Designing a minibinder for a TonB C-terminal domain-containing protein

The target is a TonB C-terminal domain-containing protein from Roseicyclus.

Target sequence: MHISPLLTALALGLVTSLSLGQQAIGQAIRPCEGLIDITMISEPWDSYSRSYAEGAIRLFEAYVAPTMAAGAVIGILHPLPGDPYPTRVCTAVLHADPANPFFAEALVSRTTASYDPARGLTLRVPVSFPDFRQPIPAVEITINQATGQVSAR

Starting minibinder: QPVVPQGEARFIHRIATSLFEYMEREGRTDLTPEALKANLHEILDEENKERLREVVRKYDRPEGLEEFRQLAAEVNPAGADAFVGALRLLAAE

Predicted structure:
Amino acid sequence: MHISPLLTALALGLVTSLSLGQQAIGQAIRPCEGLIDITMISEPWDSYSRSYAEGAIRLFEAYVAPTMAAGAVIGILHPLPGDPYPTRVCTAVLHADPANPFFAEALVSRTTASYDPARGLTLRVPVSFPDFRQPIPAVEITINQATGQVSAR
Amino acid sequence: QPVVPQGEARFIHRIATSLFEYMEREGRTDLTPEALKANLHEILDEENKERLREVVRKYDRPEGLEEFRQLAAEVNPAGADAFVGALRLLAAE
């Protein structure tokens, strides 16, 4: 019993410390216009782009700030409603923080996909930080081809 | 025309930067391939190590290895040859 107060104090300290270490990545979604040029798509395309939905959806990384250590954004080509083939729109996904809007890298080759008939295609895209020892969180992007809606969390 | 495309070249450059900055912070001056490989194991998780091995194997030929050396030399000229040696040792594991 006399040791319990010390152990309790240490346990409370550890919980408080863990809470301070968490920061969620918020996402922002915008058109590619004014942000992504076709020349910014990362090479090689086999490593930095991937097709889904039999070619209707294309995921890619673009490096839009080439002089910065973190200059990557996620790009999505996806269909418009009622236009089955010739036209896709381009949607970009970034950090929601306007002071630090870019990823260090978007790991397109490590992306996993799932499909829900009510929501559409969900892509889990790992994104990296400059420090290689940090965990690689995933950005979850859902594309509903029937509505043209793109969301991210 | 470079052999290593710019995305993978950026990745190699980030690896070299992280390695040599880490070694400087830790006060490590041994620039042998074996020492650099040991430091790469300290800074890379298993997923990033395997990705690095894949990139090294893909361009393991004279032109690609020279581009890796040039990228490392931008960060640490004295360590550039050993860095290429370390990459080849890591990829052989």

All structures and effects of sequence changes described here are computed predictions, not measurements.

Does R10I tighten or loosen the modelled complex? It loosens it greatly. R10, in the binder's first helix, forms a salt bridge with target E61, hydrogen-bonds to S42 and rests against Y63. Isoleucine can make neither polar interaction, which may be why no reliable pose emerges. The starting design remains the current lead.

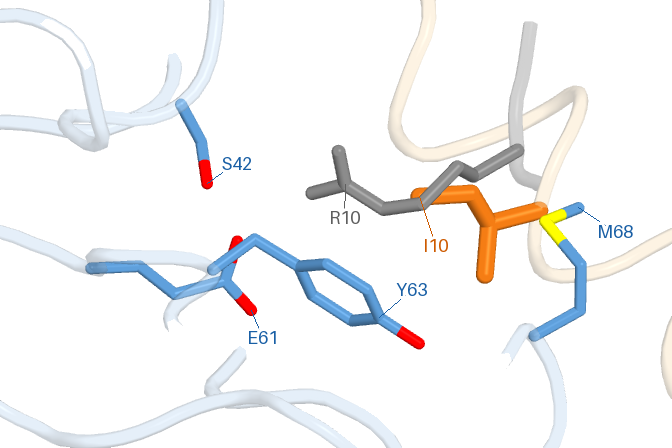
R10I near target S42, E61, Y63 and M68, with the old side chain gray, the new one orange and target residues blue. Dashes in these pictures mark polar contacts in a single prediction; a bond that most other predictions lack is treated as absent in the text.

Would P5K with R14H improve on the current lead? No, it is a large predicted setback. Lysine keeps the binder loop's contacts with target E43 and P44. In helix 1, histidine still touches target F132 and picks up A69, but loses arginine's salt bridge to E105 and hydrogen bond to the F129 backbone. Its shorter reach is a plausible cause, though the changes are not tested separately.

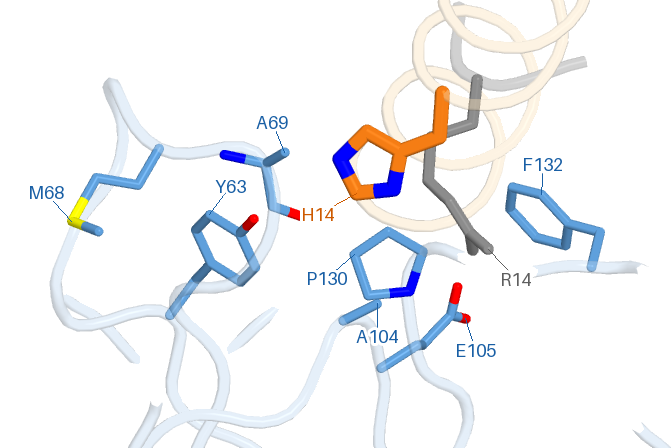
R14H with nearby target residues, including A69, E105 and F132.

If we make E8M and I43F, do we lose predicted affinity? Yes, it falls. Methionine in helix 1 lies against target P44 as glutamate did, and phenylalanine in helix 2 turns a glancing touch on target F132 into fuller contact. These contacts do not explain the decline.

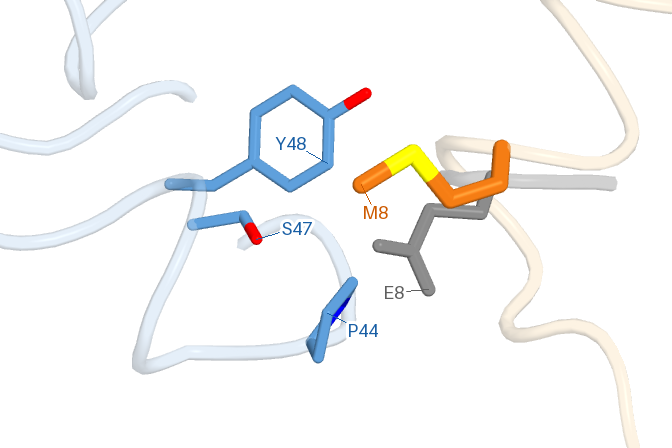
E8M beside target P44, S47 and Y48.

How do R10N and R51Y affect recognition of the target? In the model, it suffers. The short asparagine holds no stable contact. In helix 3, tyrosine hydrogen-bonds to target E105 and lies against L107, R110 and I136, but gives up arginine's salt bridge to E105 and hydrogen bond to Y48. Binder R14 also loses its bridge to E105, so the cost may lie in weaker charge pairing.

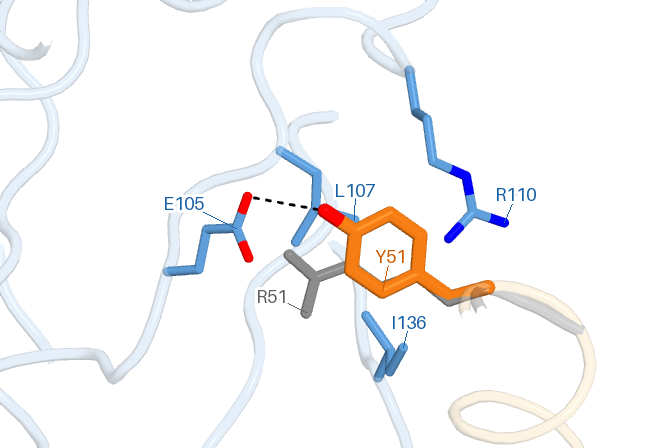
R51Y near target E105, L107, R110 and I136, with the old binder overlaid on the new pose.

Does K58I improve predicted affinity? No, it holds about steady. This helix 3 lysine only grazes target P44 and S47, and isoleucine makes no lasting contact, so the position seems peripheral. Binder R10 loses its hydrogen bond to target S42 without evident cost. The starting design stays the current lead.

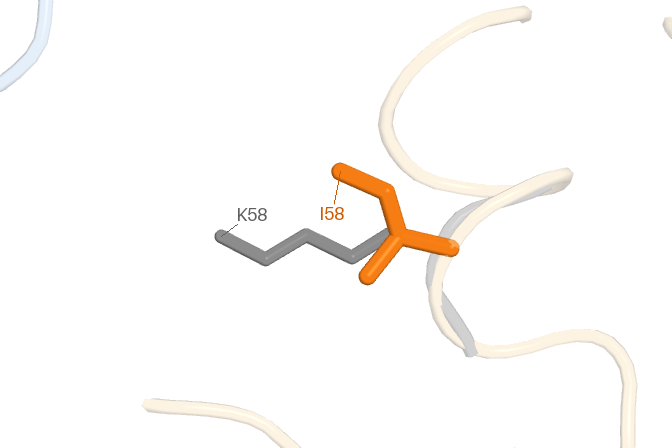
K58I with the old binder overlaid on the new pose and no target residue close enough to draw.

Do E8K and E47A make the modelled complex tighter or looser? They make it looser. Lysine leaves target P44 and only brushes Y48, while alanine in helix 3 settles against target I136. Binder R10 and R14 lose their links to target S42 and E105, respectively. Reversing the charge at position 8 might unsettle these nearby arginines, but either change could be responsible.

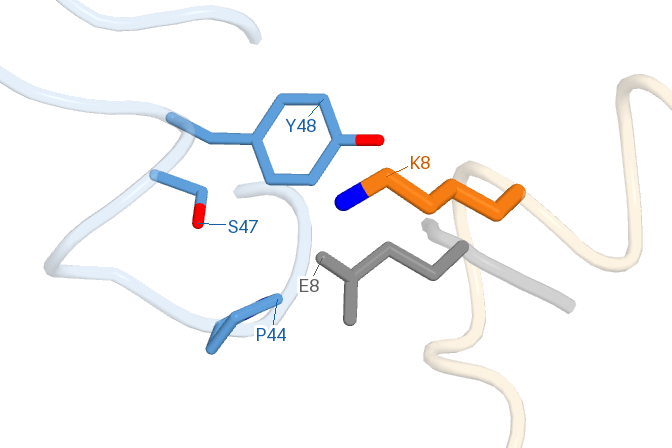
E8K beside target P44, S47 and Y48.

Would swapping in R14E and L44V give us a better hit? No, the prediction is much worse. Valine, in a binder loop, keeps leucine's contact with target F132. Glutamate also touches that ring, but loses the bonds to target E105 and the F129 backbone. Placing a negative charge near E105 probably hurts, and both replacements of R14 lose the same polar links.

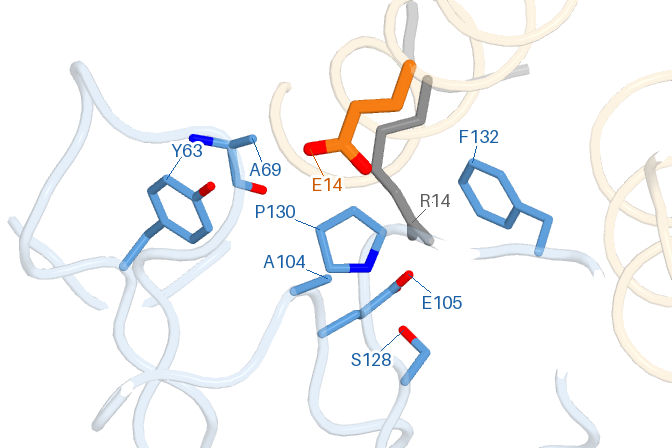
R14E with nearby target residues, including E105, P130 and F132.

Do R10P and I15S cost us affinity? Yes, the predicted loss is severe, and the model cannot place the binder reliably. Proline removes the arginine that pairs with target E61 and may disrupt helix 1. Serine removes a hydrophobic side chain from beside target F132. Losing R10 could be enough, judging by R10I.

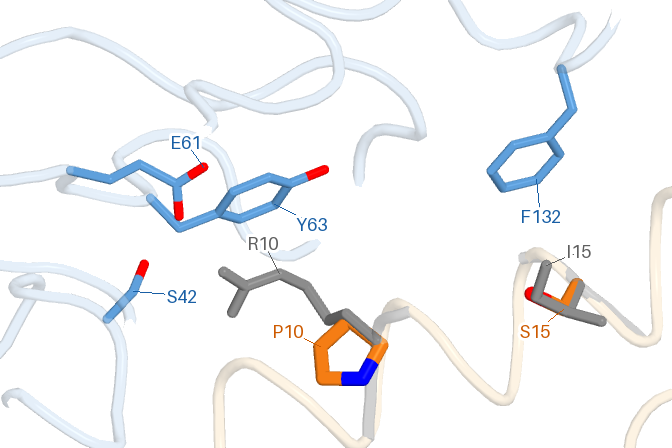
R10P and I15S near target S42, E61, Y63 and F132, with the variant overlaid on the earlier pose.

What do P5M and D45W do to recognition? It is predicted to worsen. Methionine keeps target P44 and trades E43 for S47 and Y48. Binder loop residue D45 only skims target F132, whereas tryptophan lies along R133, Q134 and P135, with a backbone hydrogen bond to F132. The added contact leaves the decline unexplained.

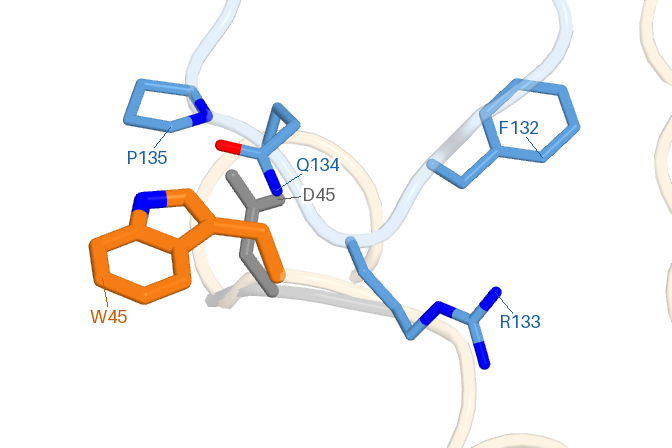
D45W beside target F132, R133, Q134 and P135, with the old binder overlaid on the new pose.

Does pairing I15M with R51A raise predicted affinity? No, it drops sharply. Methionine preserves the contact with target F132, but alanine loses the bonds to target E105 and Y48 and hardly reaches L107. New contacts elsewhere do not compensate. Both designs lacking R51 fare worse, suggesting that its charge and reach matter, although each carries a second change.

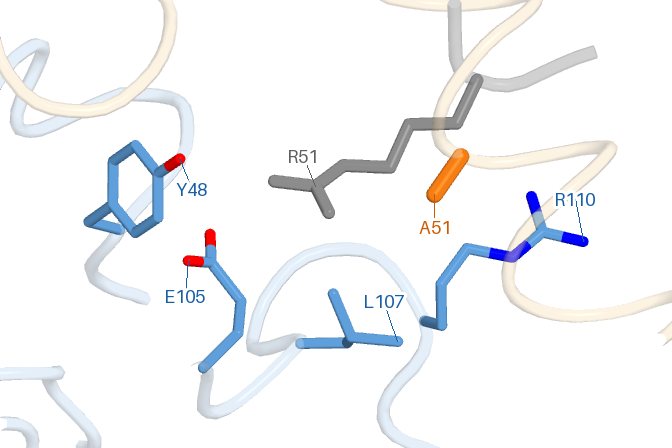
R51A near target Y48, E105, L107 and R110.

In the model, do F11W and N48H tighten the complex? No, they loosen it. Tryptophan in helix 1 keeps target F132 and adds a hydrogen bond to E105. Histidine in helix 3 keeps asparagine's contacts with target F132 and I136 and bonds to the Q134 backbone. Binder R10 loses its bond to target S42. Tryptophan may be too bulky here, but the contacts give no clear answer.

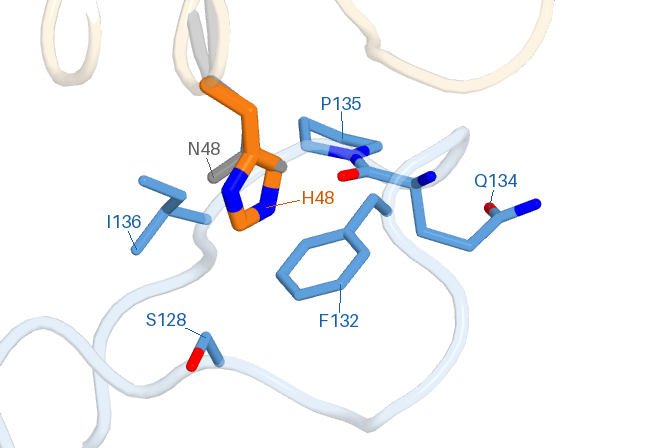
N48H near target S128, F132, Q134, P135 and I136, with the old binder overlaid on the new pose.

Would S18A with N48H beat the current lead? Yes, it is a predicted improvement, and both changes carry forward. Alanine touches target F132 as serine did, and should suit both helix 1 and an aromatic neighbor better. Histidine now hydrogen-bonds to the backbones of target F132 and Q134, and binder E42 gains a backbone hydrogen bond to target R133. A firmer grip on this loop may outweigh the loss of binder R14's bridge to target E105, though neither change can claim sole credit.

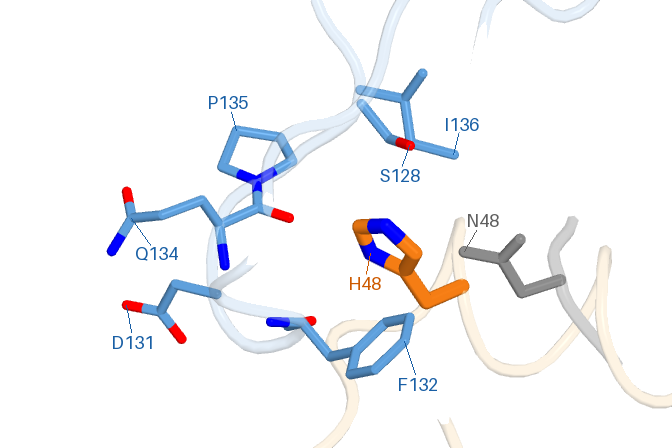
N48H with nearby target residues, including F132, Q134 and I136.

If we now make H48Y, do we lose predicted affinity? Yes, a great deal. Tyrosine bonds to target S128 and still touches F132 and I136, but histidine's two bonds to the target backbone vanish. Binder F11 loses target F132, and binder E42 and I43 lose their bonds to target R133. The larger ring probably displaces the binder from this loop, and the return of the bridge from binder R14 to target E105 does not rescue it.

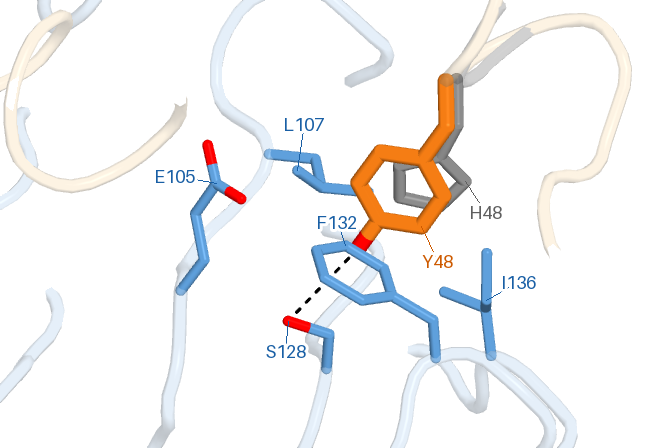
H48Y near target E105, L107, S128, F132 and I136, with the old binder overlaid on the new pose.

How does F11L affect recognition? It improves in the model, and this design becomes the current lead. Leucine contacts target F132 just as phenylalanine did, and a smaller hydrophobic side chain may fit more comfortably. The contacts alone do not explain the gain: binder E42 and H48 lose their bonds to target R133 and F132, respectively, and binder R25 comes near the like-charged R133.

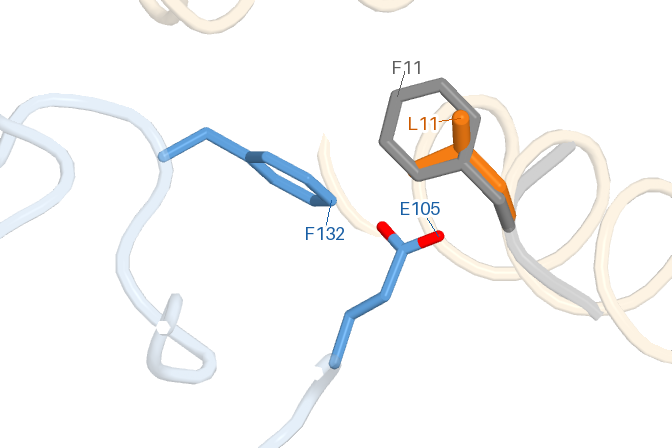
F11L beside target E105 and F132.

Do L11V and L44V improve predicted affinity? No, it is about the same, so both leucines stay. V44 keeps target F132, while the shorter V11 loses it and only grazes target Y48 and E105. The other side chains around F132 may be enough to hold it.

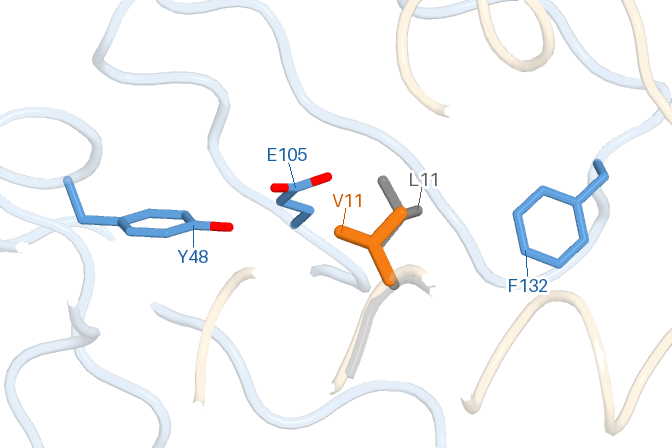
L11V near target Y48, E105 and F132.

Do E42L and E47R tighten or loosen the modelled complex? They loosen it considerably. Position 42, in helix 2, only brushes target R133 either way, and arginine keeps glutamate's contact and backbone bond with target I136. However, binder D45 and H48 lose their hold on target Q134. Removing two negative charges and adding a positive one may be unfavorable near target R110 and R133.

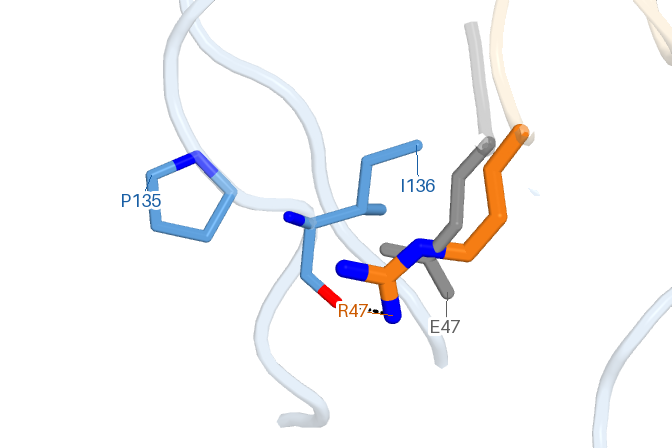
E47R beside target P135 and I136.

Would P5S improve on the current lead? No, it is a lateral move in the model and is not kept. Serine trades proline's contacts with target E43 and P44 for a hydrogen bond to Y48. Binder G7, E8 and R10 lose links to target E43, P44 and S42, while binder H48 regains its bond to target F132. The gains and losses appear to balance.

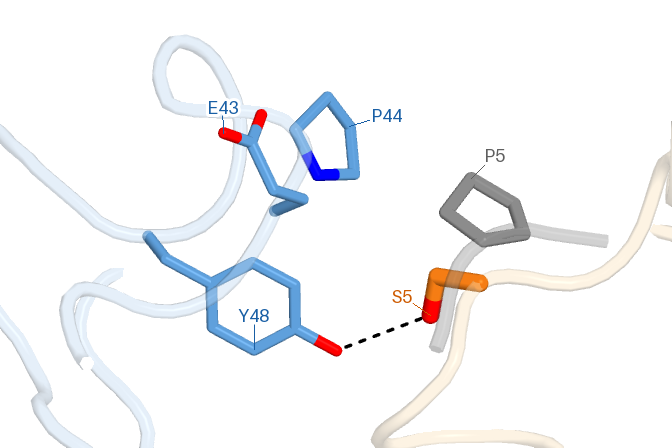
P5S beside target E43, P44 and Y48.

The best design overall carries F11L, S18A and N48H. It is predicted to bind far better than the starting design, with a confidently modelled interface.

Final sequence: QPVVPQGEARLIHRIATALFEYMEREGRTDLTPEALKANLHEILDEEHKERLREVVRKYDRPEGLEEFRQLAAEVNPAGADAFVGALRLLAAE

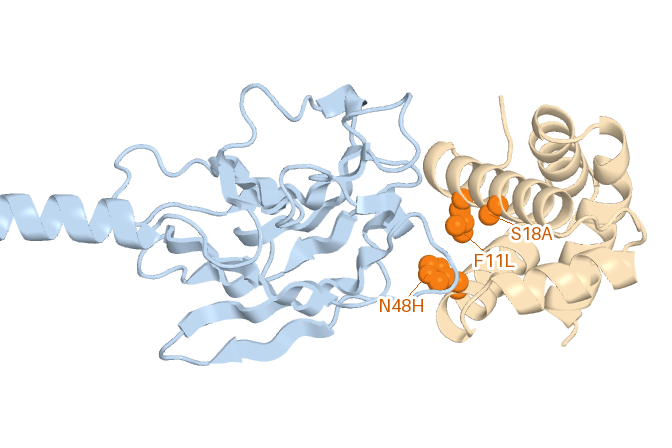
The final complex, with the target pale blue, the binder pale orange and side chains that differ from the start as orange spheres.

The predictions favor a binder that surrounds target F132 with modestly sized hydrophobic side chains, here L11, I15, A18 and L44. Histidine at binder position 48 suits the same target loop, touching F132 and I136 while bonding to the Q134 backbone. Binder residues 43, 45 and 47 add further hydrogen bonds to that loop's backbone.

They also favor three binder arginines: R10 for target E61, S42 and Y63, R14 for the target F129 backbone and F132, and R51 for target E105 and Y48. Binder E54 supplies a negative partner for target R110, while positions 5 and 58 appear more forgiving.

The predictions argue against replacing those arginines, putting tyrosine at binder position 48, or making E42L and E47R together. Adding large aromatics at 11, 43 or 45 also accompanies poorer predictions, though always alongside another change. Around this target's F132 loop, a comfortable fit appears to matter more than extra bulk.